# Changing a nanobody at the surface of arsenate reductase

The starting design is a 124-residue nanobody that sits against an alphaproteobacterial arsenate reductase using two loops, CDR2 and CDR3.

Target sequence: MINIYGLKNCDSCRKAIKWLNDNNHSYEFFDFKKNSITKDKIKEWLKVHGIDKILNKKSTTWRQLDQNLRDNYESDALTILENFPTLIKRPFWEINSKTLKTLEPGFLDEQKKYLEELKK

Starting design: QVQLVESGGGLVQAGGSLRLSCAASRRIDDFNAMAWFRQAPGKEREFVAKIVLEFDITTYGDSVKGRFTISRDKGKNTVYLQMDSLKPEDTAVYYCAAGTSVNNNRPAEAYDYWGQGTQVTVSS

Predicted structure:
């Protein structure tokens, strides 16, 4: 079971959903604005990928974030992602309710290739 | 309980157009997807079109791609199938379906609720 986390109006999320449907993948979508992510799950995501793979520093939310949190983002990673889930890179992936180091956030050719290999 | 009621079927000349409607007894935003299927006499039920409701993302069967358009009315609990450039091969009973499953695929087994069908007949 593919779990995809993101935002309904995110271009990369919409492209991923279209691709999943066109290629007959089964999936479940979790909107960050409608679903709280448990602290334990965020800890797992950080352990598998690390903050630098998860954190979206190109967003308006990041630019508007308190300077102390920005300066200390590595040590404050859990606090940042728990309180500002829109800073999580999108789409974010889980297979069978677990994120995988080999399936990084985003929707590029690498994710497509990995998801197609799962059908085999 | 969910009811789906199709309308807009009828007899039309080849090359013509029809618009089918599917009215749901409750909010369609409660579903993950709605779809149209069709069944001609002596044939298996065929996927026609699907709309993924949260995203308004559409996908089509190969035989109707470019001729049919699935859409929804955001203010009503209604999904539409605009059928253009109709061919005699499009003659079938058209069924509306809705699914609550997170498995957004094309097989009929993926859909939990079905309408009674509306007849479309395309004459040569």
């Amino acid at each position: 079971m593919i779990n995809i986390y993101g935002l309904k109006n995110c271009d990369s999320c919409r492209k991923a959903i279209k691709w999943l449907n066109d290629n007959n993948h089964s999936y479940e979508f979790f909107d960050f604005k409608k679903n709280s992510i448990t602290k334990d799950k965020i800890k797992e995501w950080l352990k598998v990928h690390g903050i630098d793979k998860i954190l979206n520093k190109k967003s308006t939310t990041w630019r508007q974030l308190d300077q102390n949190l920005r300066d200390n983002y590595e040590s404050d990673a859990l606090t940042i992602l728990e309180n500002f889930p829109t800073l999580i890179k999108r789409p974010f992936w889980e297979i069978n309710s677990k994120t995988l180091k080999t399936l990084e956030p985003g929707f590029l050719d690498e994710q497509k290739k990995y998801l197609e290999e799962l059908k085999k | 309980q969910v009811q789906l009621v199709e309308s807009g079927g009828g007899l039309v000349q080849a090359g013509g157009s029809l618009r089918l409607s599917c009215a749901a007894s409750r909010r369609i935003d409660d579903f993950n997807a709605m779809a149209w299927f069709r069944q001609a006499p002596g044939k298996e039920r065929e996927f026609v079109a699907k709309i993924v409701l949260e995203f308004d993302i559409t996908t089509y069967g190969d035989s109707v791609k470019g001729r049919f358009t699935i859409s929804r009315d955001k203010g009503k609990n209604t999904v539409y199938l605009q059928m253009d450039s109709l061919k005699p091969e499009d003659t079938a009973v058209y069924y509306c379906a809705a699914g609550t499953s997170v498995n957004n695929n094309r097989p009929a087994e993926a859909y939990d609720y079905w309408g009674q069908g509306t007849q479309v007949t395309v004459s040569s």

Residues are numbered sequentially along each chain, without an antibody scheme. All structures and outcomes here are computed predictions, plausible but untested by experiment.

In the binder's CDR2, Phe55 and Ile57 cover a patch around target Ile17, and Glu54 forms a salt bridge with target Lys34. Binder Lys50, the Thr58 backbone and Thr59 hydrogen-bond to target helix residues Asn21, Lys18 and Asp22, respectively. In CDR3, Val102 rests against target Met1, Tyr27 and Glu28, and Asn103 against target Ser26. Each round changes the baseline, meaning the best binder so far, and is compared with it.

## Round 1: G99L

What's G99L likely to do to binding?

Prediction: Likely enhance it, and the change is kept. Neither glycine nor leucine at this CDR3 position makes lasting contact with the target, and binder Val102 loses its packing against target Tyr27. The contacts don't explain the gain, though replacing a flexible glycine may steady the loop.

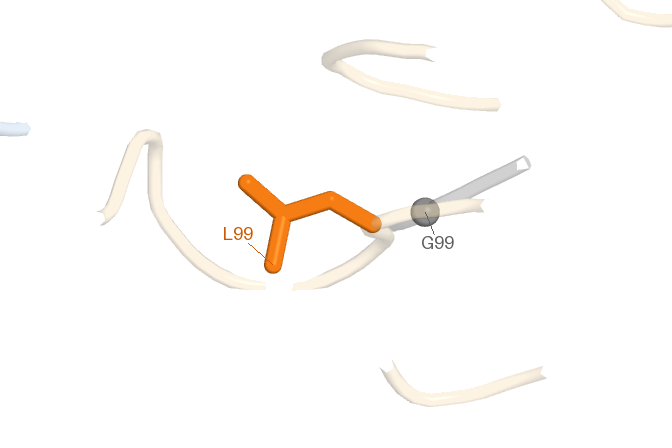
G99L, with the old side chain gray and the new one orange; target residues, blue in other close-ups, are too distant to be drawn. Only one of the repeated predictions is pictured each time, with dashes for its possible hydrogen bonds; only those that persist from model to model count as bonds in the text.

## Round 2: N104S

Is complex formation with the target favoured or disfavoured by N104S?

Prediction: Neither; formation looks about the same, so the baseline stays. In CDR3, Asn104 lies against target Ser26 and hydrogen-bonds to it, whereas the shorter serine only grazes target His25 and Ser26. That bond appears to contribute little.

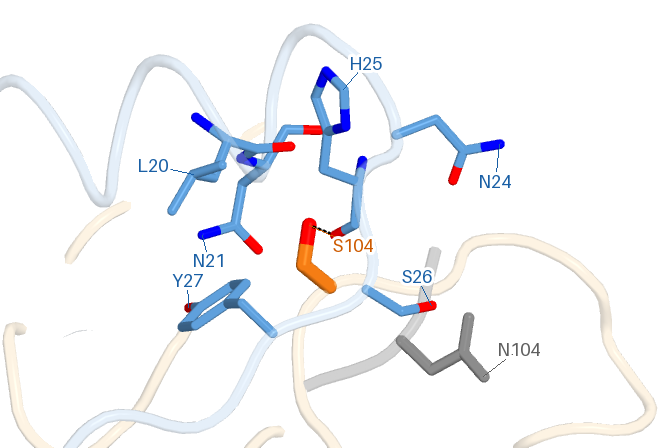
N104S with target Leu20, Asn21 and Asn24 through Tyr27.

## Round 3: E54V

Would E54V make the binder better?

Prediction: Probably not; it looks worse and is dropped. Binder Glu54 touches target Lys8 and Phe29 and pairs with Lys34, despite the like charge of target Asp31 nearby. The valine variant cannot be placed reliably, suggesting that the salt bridge is worth more than the repulsion costs.

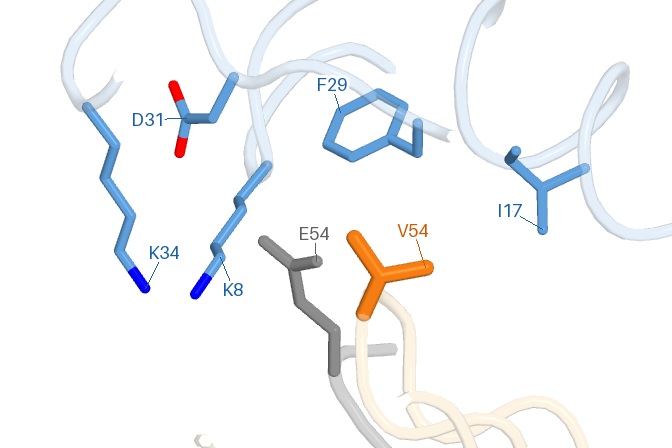
E54V with target Lys8, Ile17, Phe29, Asp31 and Lys34.

## Round 4: I57Y

What's I57Y likely to do to binding?

Prediction: Likely diminish it greatly, so isoleucine stays. Binder Ile57 nestles against Arg14, Ile17 and Lys18 of the target helix. With tyrosine, no dependable arrangement emerges, perhaps because the ring is too bulky for this spot.

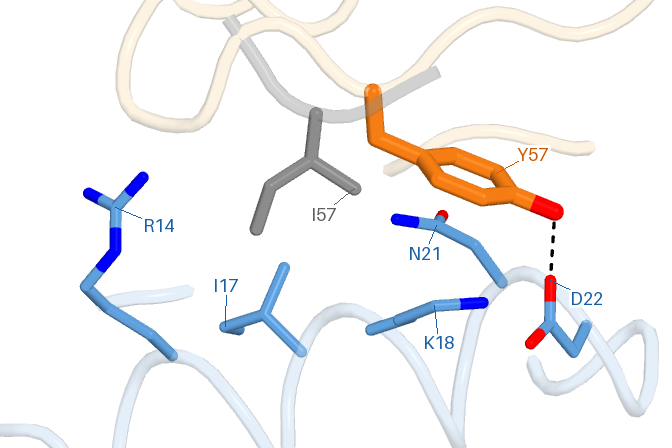
I57Y with target Arg14, Ile17, Lys18, Asn21 and Asp22.

## Round 5: N103Y

Is complex formation favoured or disfavoured by N103Y?

Prediction: Strongly disfavoured, and the change is discarded. In the baseline, binder Asn103 lies against target Tyr27, with a hydrogen bond between their backbones. The variant's position on the target is uncertain, leaving no new contacts to explain the loss.

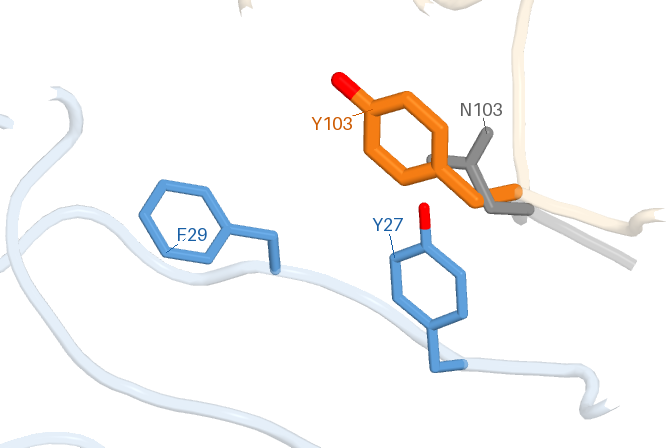
N103Y with target Tyr27 and Phe29.

## Round 6: N104Q

Would N104Q make the binder better?

Prediction: Probably, yes, and it joins G99L in the baseline. Where asparagine bonds to target Ser26, glutamine instead packs against target Tyr27 and forms a backbone-to-backbone hydrogen bond with it. Binder Asn103 also gains contact with target Met1, and binder Arg106 bonds to the backbone of target Asn21. The extra methylene may let CDR3 settle more favourably.

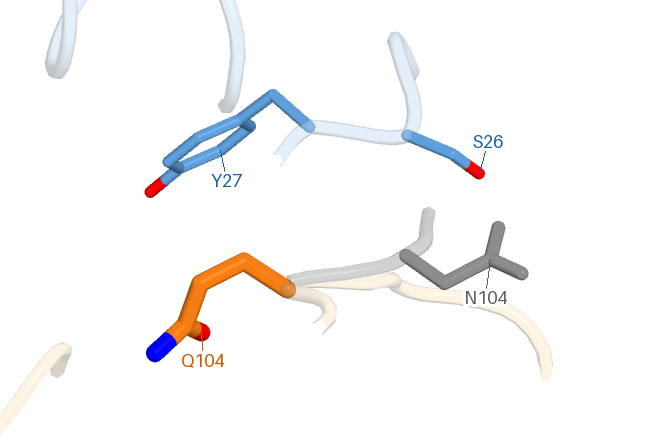
N104Q with target Ser26 and Tyr27.

## Round 7: V102T

What's V102T likely to do to binding?

Prediction: Likely diminish it, so the baseline stands. Binder Val102 leans on Glu28 in a target strand, and the similarly shaped threonine keeps that contact while adding a hydrogen bond. The contacts don't account for the decline; possibly the bond fails to repay the cost of taking a hydroxyl out of water.

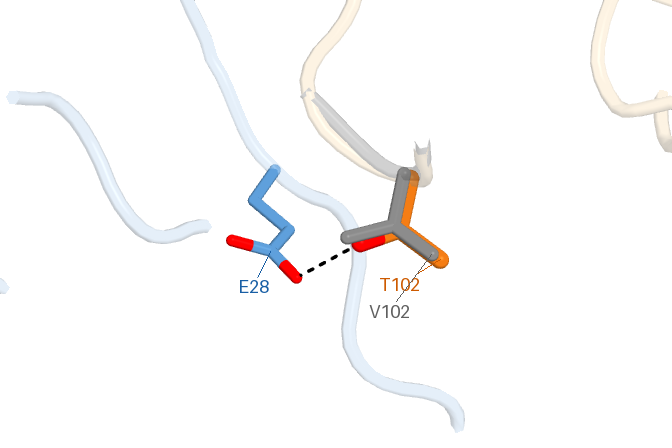
V102T with target Glu28.

## Round 8: T59K/N103R/Q104K

Is complex formation favoured or disfavoured by T59K/N103R/Q104K?

Prediction: Heavily disfavoured, and none is kept. Binder Thr59 touches target Asn21 and bonds to Asp22, while binder Asn103 and Gln104 meet target Met1 and Tyr27. The variant finds no convincing fit. Three long, positive side chains may crowd the interface or repel the target's basic residues, but no single change can be blamed.

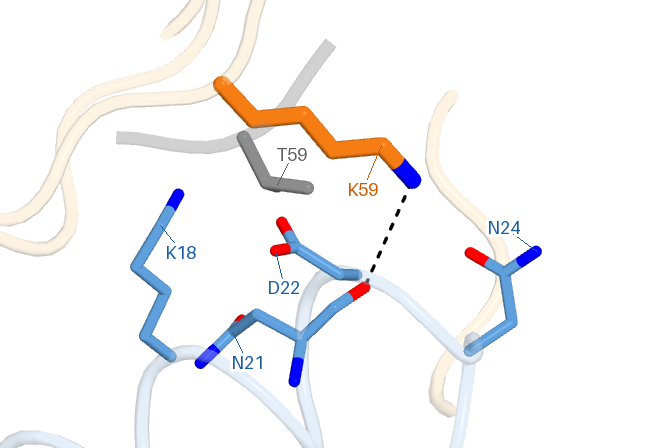
T59K with target Lys18, Asn21, Asp22 and Asn24.

## Round 9: N105T

Would N105T make the binder better?

Prediction: Probably, yes, and it carries forward. Both asparagine and threonine at this CDR3 position hydrogen-bond to target Ser26, so the contacts leave the gain unexplained. The branched, less flexible threonine might hold the same bond at lower cost.

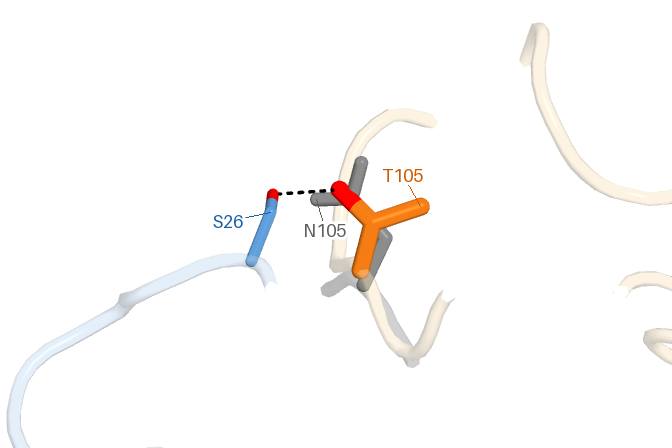
N105T with target Ser26.

## Round 10: F55E/V102I/N103R

What's F55E/V102I/N103R likely to do to binding?

Prediction: Likely diminish it sharply, and the set is dropped. Binder Phe55 fits among target Lys8, Arg14, Ile17 and Phe29. Binder Val102 touches target Glu28, and binder Asn103 meets target Met1 and bonds to the Tyr27 backbone. The variant has no reliable placement. Putting a charge against nonpolar side chains is a plausible cause, although F55E is not tested alone.

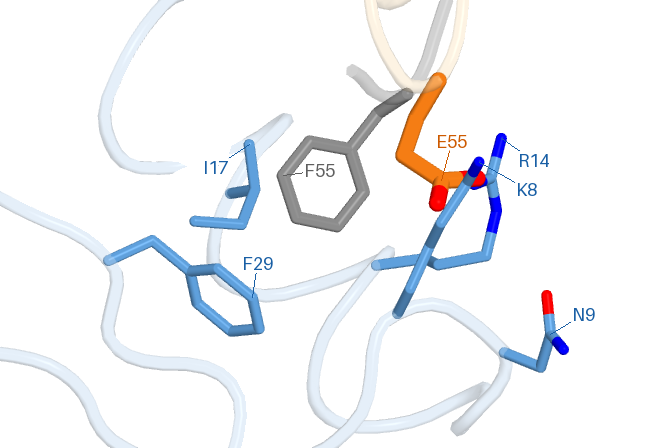
F55E, overlaid on the baseline's pose, with target Lys8, Asn9, Arg14, Ile17 and Phe29.

## Round 11: Q104Y

Is complex formation favoured or disfavoured by Q104Y?

Prediction: Strongly disfavoured, so glutamine remains. Tyrosine preserves both the packing and the backbone bond with target Tyr27, but neighbouring binder Asn103 loses its own bond to that backbone. The ring may disturb the loop, though this loss hardly explains so large a drop.

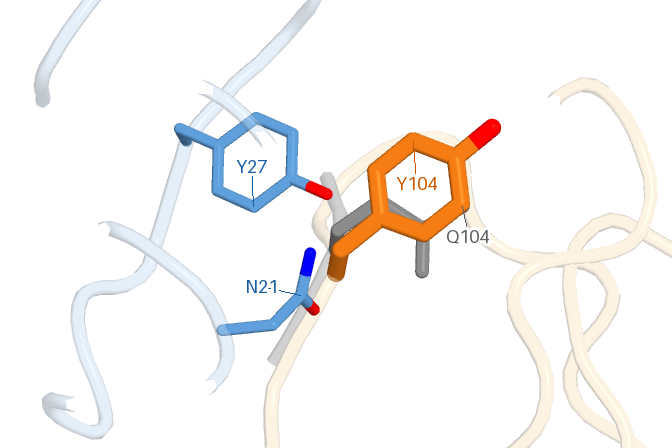
Q104Y with target Asn21 and Tyr27.

## Round 12: I57S

Would I57S make the binder better?

Prediction: Probably not; it looks worse and is set aside. Isoleucine's packing against target Arg14, Ile17 and Lys18 gives way to glancing contact with Ile17, Lys18 and Asn21. Binder Thr59 also loses a bond to the target's Asn21 backbone. Together with I57Y, this suggests a need for a medium-sized hydrophobic side chain.

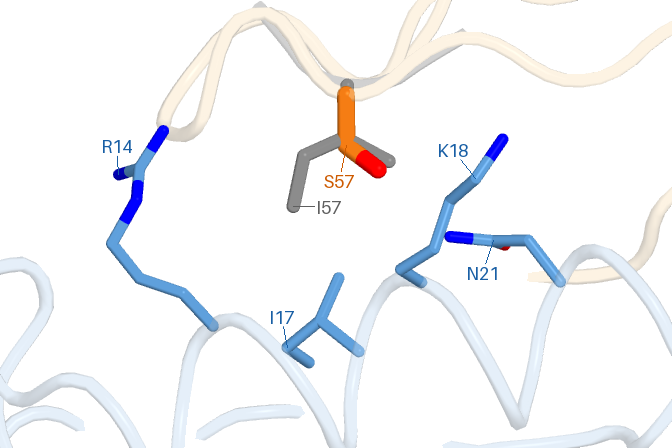
I57S with target Arg14, Ile17, Lys18 and Asn21.

## Round 13: V52A

What's V52A likely to do to binding?

Prediction: Likely diminish it severely, so valine stays. Binder Val52 only brushes target Asn21 and Tyr27, yet with alanine the complex has no well-defined arrangement. Such light contact doesn't explain the result; valine may instead support the shape of CDR2.

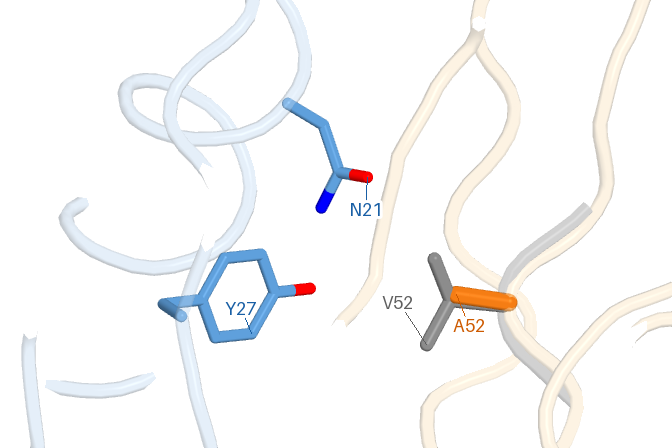
V52A with target Asn21 and Tyr27.

## Round 14: V102T/P107R/A110G

Is complex formation favoured or disfavoured by V102T/P107R/A110G?

Prediction: Favoured, and all three CDR3 changes enter the baseline. Thr102 again adds a hydrogen bond to valine's packing against target Glu28. Arg107 skims target Ser26 where proline has no lasting contact, and position 110 has none before or after. Binder Arg106 gains a bond to the target's Asp22 backbone, while binder Asn103 loses its bond to target Tyr27. Since V102T alone is worse on an earlier baseline, its value may depend on the surrounding loop, and no one change earns the credit.

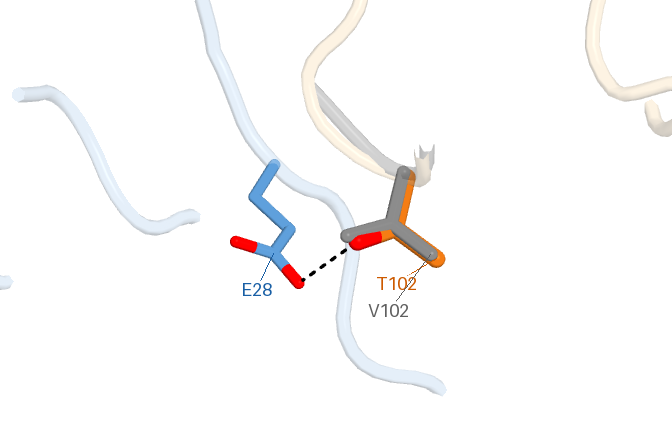
V102T with target Glu28.

## Round 15: T100R/R106N/A108P

Would T100R/R106N/A108P make the binder better?

Prediction: Probably not; it looks essentially unchanged, and the baseline holds. Binder Arg106 bonds to the backbones of target Asn21 and Asp22 and rests against Asn24. Asparagine keeps the Asn21 bond and trades the other for one to Asn24, while binder Thr59 loses its bond to target Asn21. Binder positions 100 and 108 make no persistent contact either way. Gains and losses may roughly cancel.

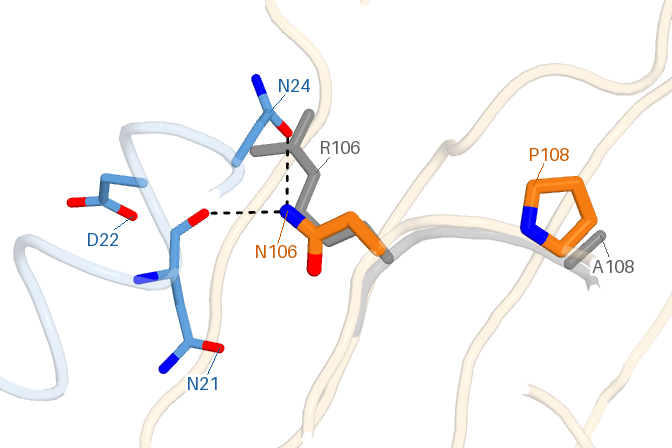
R106N/A108P with target Asn21, Asp22 and Asn24.

## Round 16: F55L/T102L/N103Y

What's F55L/T102L/N103Y likely to do to binding?

Prediction: Likely diminish it, and the set is not kept. Binder Leu55 retains contact with target Lys8 and the backbone bond to Arg14, but loses the ring's packing against Arg14, Ile17 and Phe29. Binder Leu102 touches target Glu28 and Phe30 without threonine's hydrogen bond. Binder Tyr103 still meets target Met1, adds Glu28 and Ser26, and bonds to the latter. The losses may outweigh these additions, but the three effects cannot be separated.

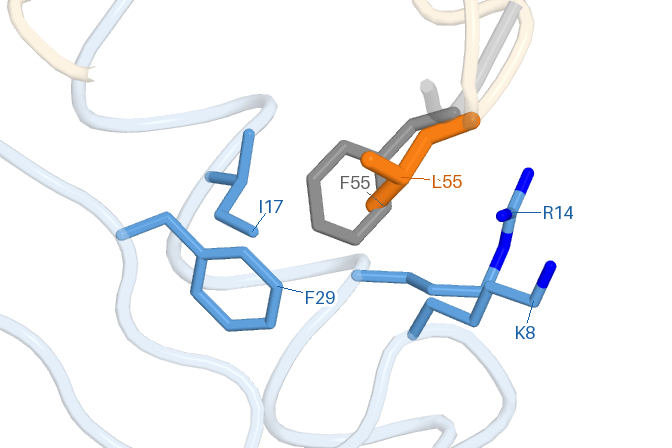
F55L with target Lys8, Arg14, Ile17 and Phe29.

## The resulting design

The best design overall carries G99L/V102T/N104Q/N105T/P107R/A110G. It is predicted to be far better than the start, with a confidently modelled interface.

Final sequence: QVQLVESGGGLVQAGGSLRLSCAASRRIDDFNAMAWFRQAPGKEREFVAKIVLEFDITTYGDSVKGRFTISRDKGKNTVYLQMDSLKPEDTAVYYCAALTSTNQTRRAEGYDYWGQGTQVTVSS

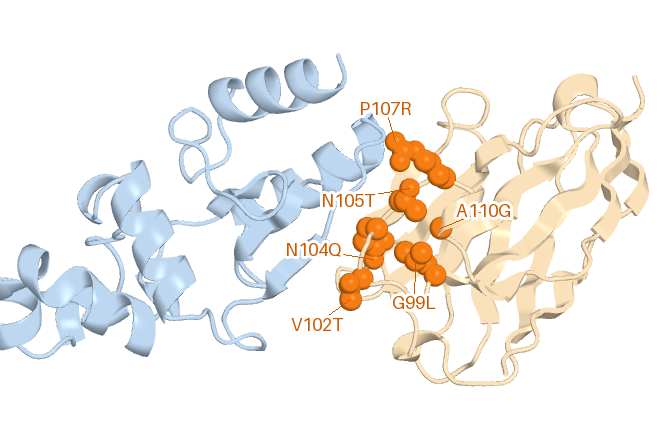
The whole final complex, with the target pale blue, the binder pale orange and side chains that differ from the start as orange spheres.

## What this target wants from a binder

The predictions favour preserving the binder's CDR2: aromatic Phe55 and medium-sized, hydrophobic Ile57 around target Ile17, acidic Glu54 facing target Lys34, and Val52 as a possible support. Binder Lys50, Thr58 and Thr59 supply hydrogen bonds to the target helix.

Every predicted gain comes from CDR3. There, Gln104 pairs with the target's Tyr27 backbone, small polar Thr105 bonds to target Ser26, and Arg106 bonds to the helix backbone. Leucine is preferred to glycine at binder position 99, while Thr102, facing target Glu28, is favoured only as part of the set with Arg107 and Gly110.

The predictions argue against shrinking binder residues 52 or 57, swapping the acid at 54 for valine, or placing tyrosine at 57, 103 or 104. Replacing Phe55 and adding positive charges at 59, 103 and 104 also look unfavourable, although that evidence comes only from combined changes.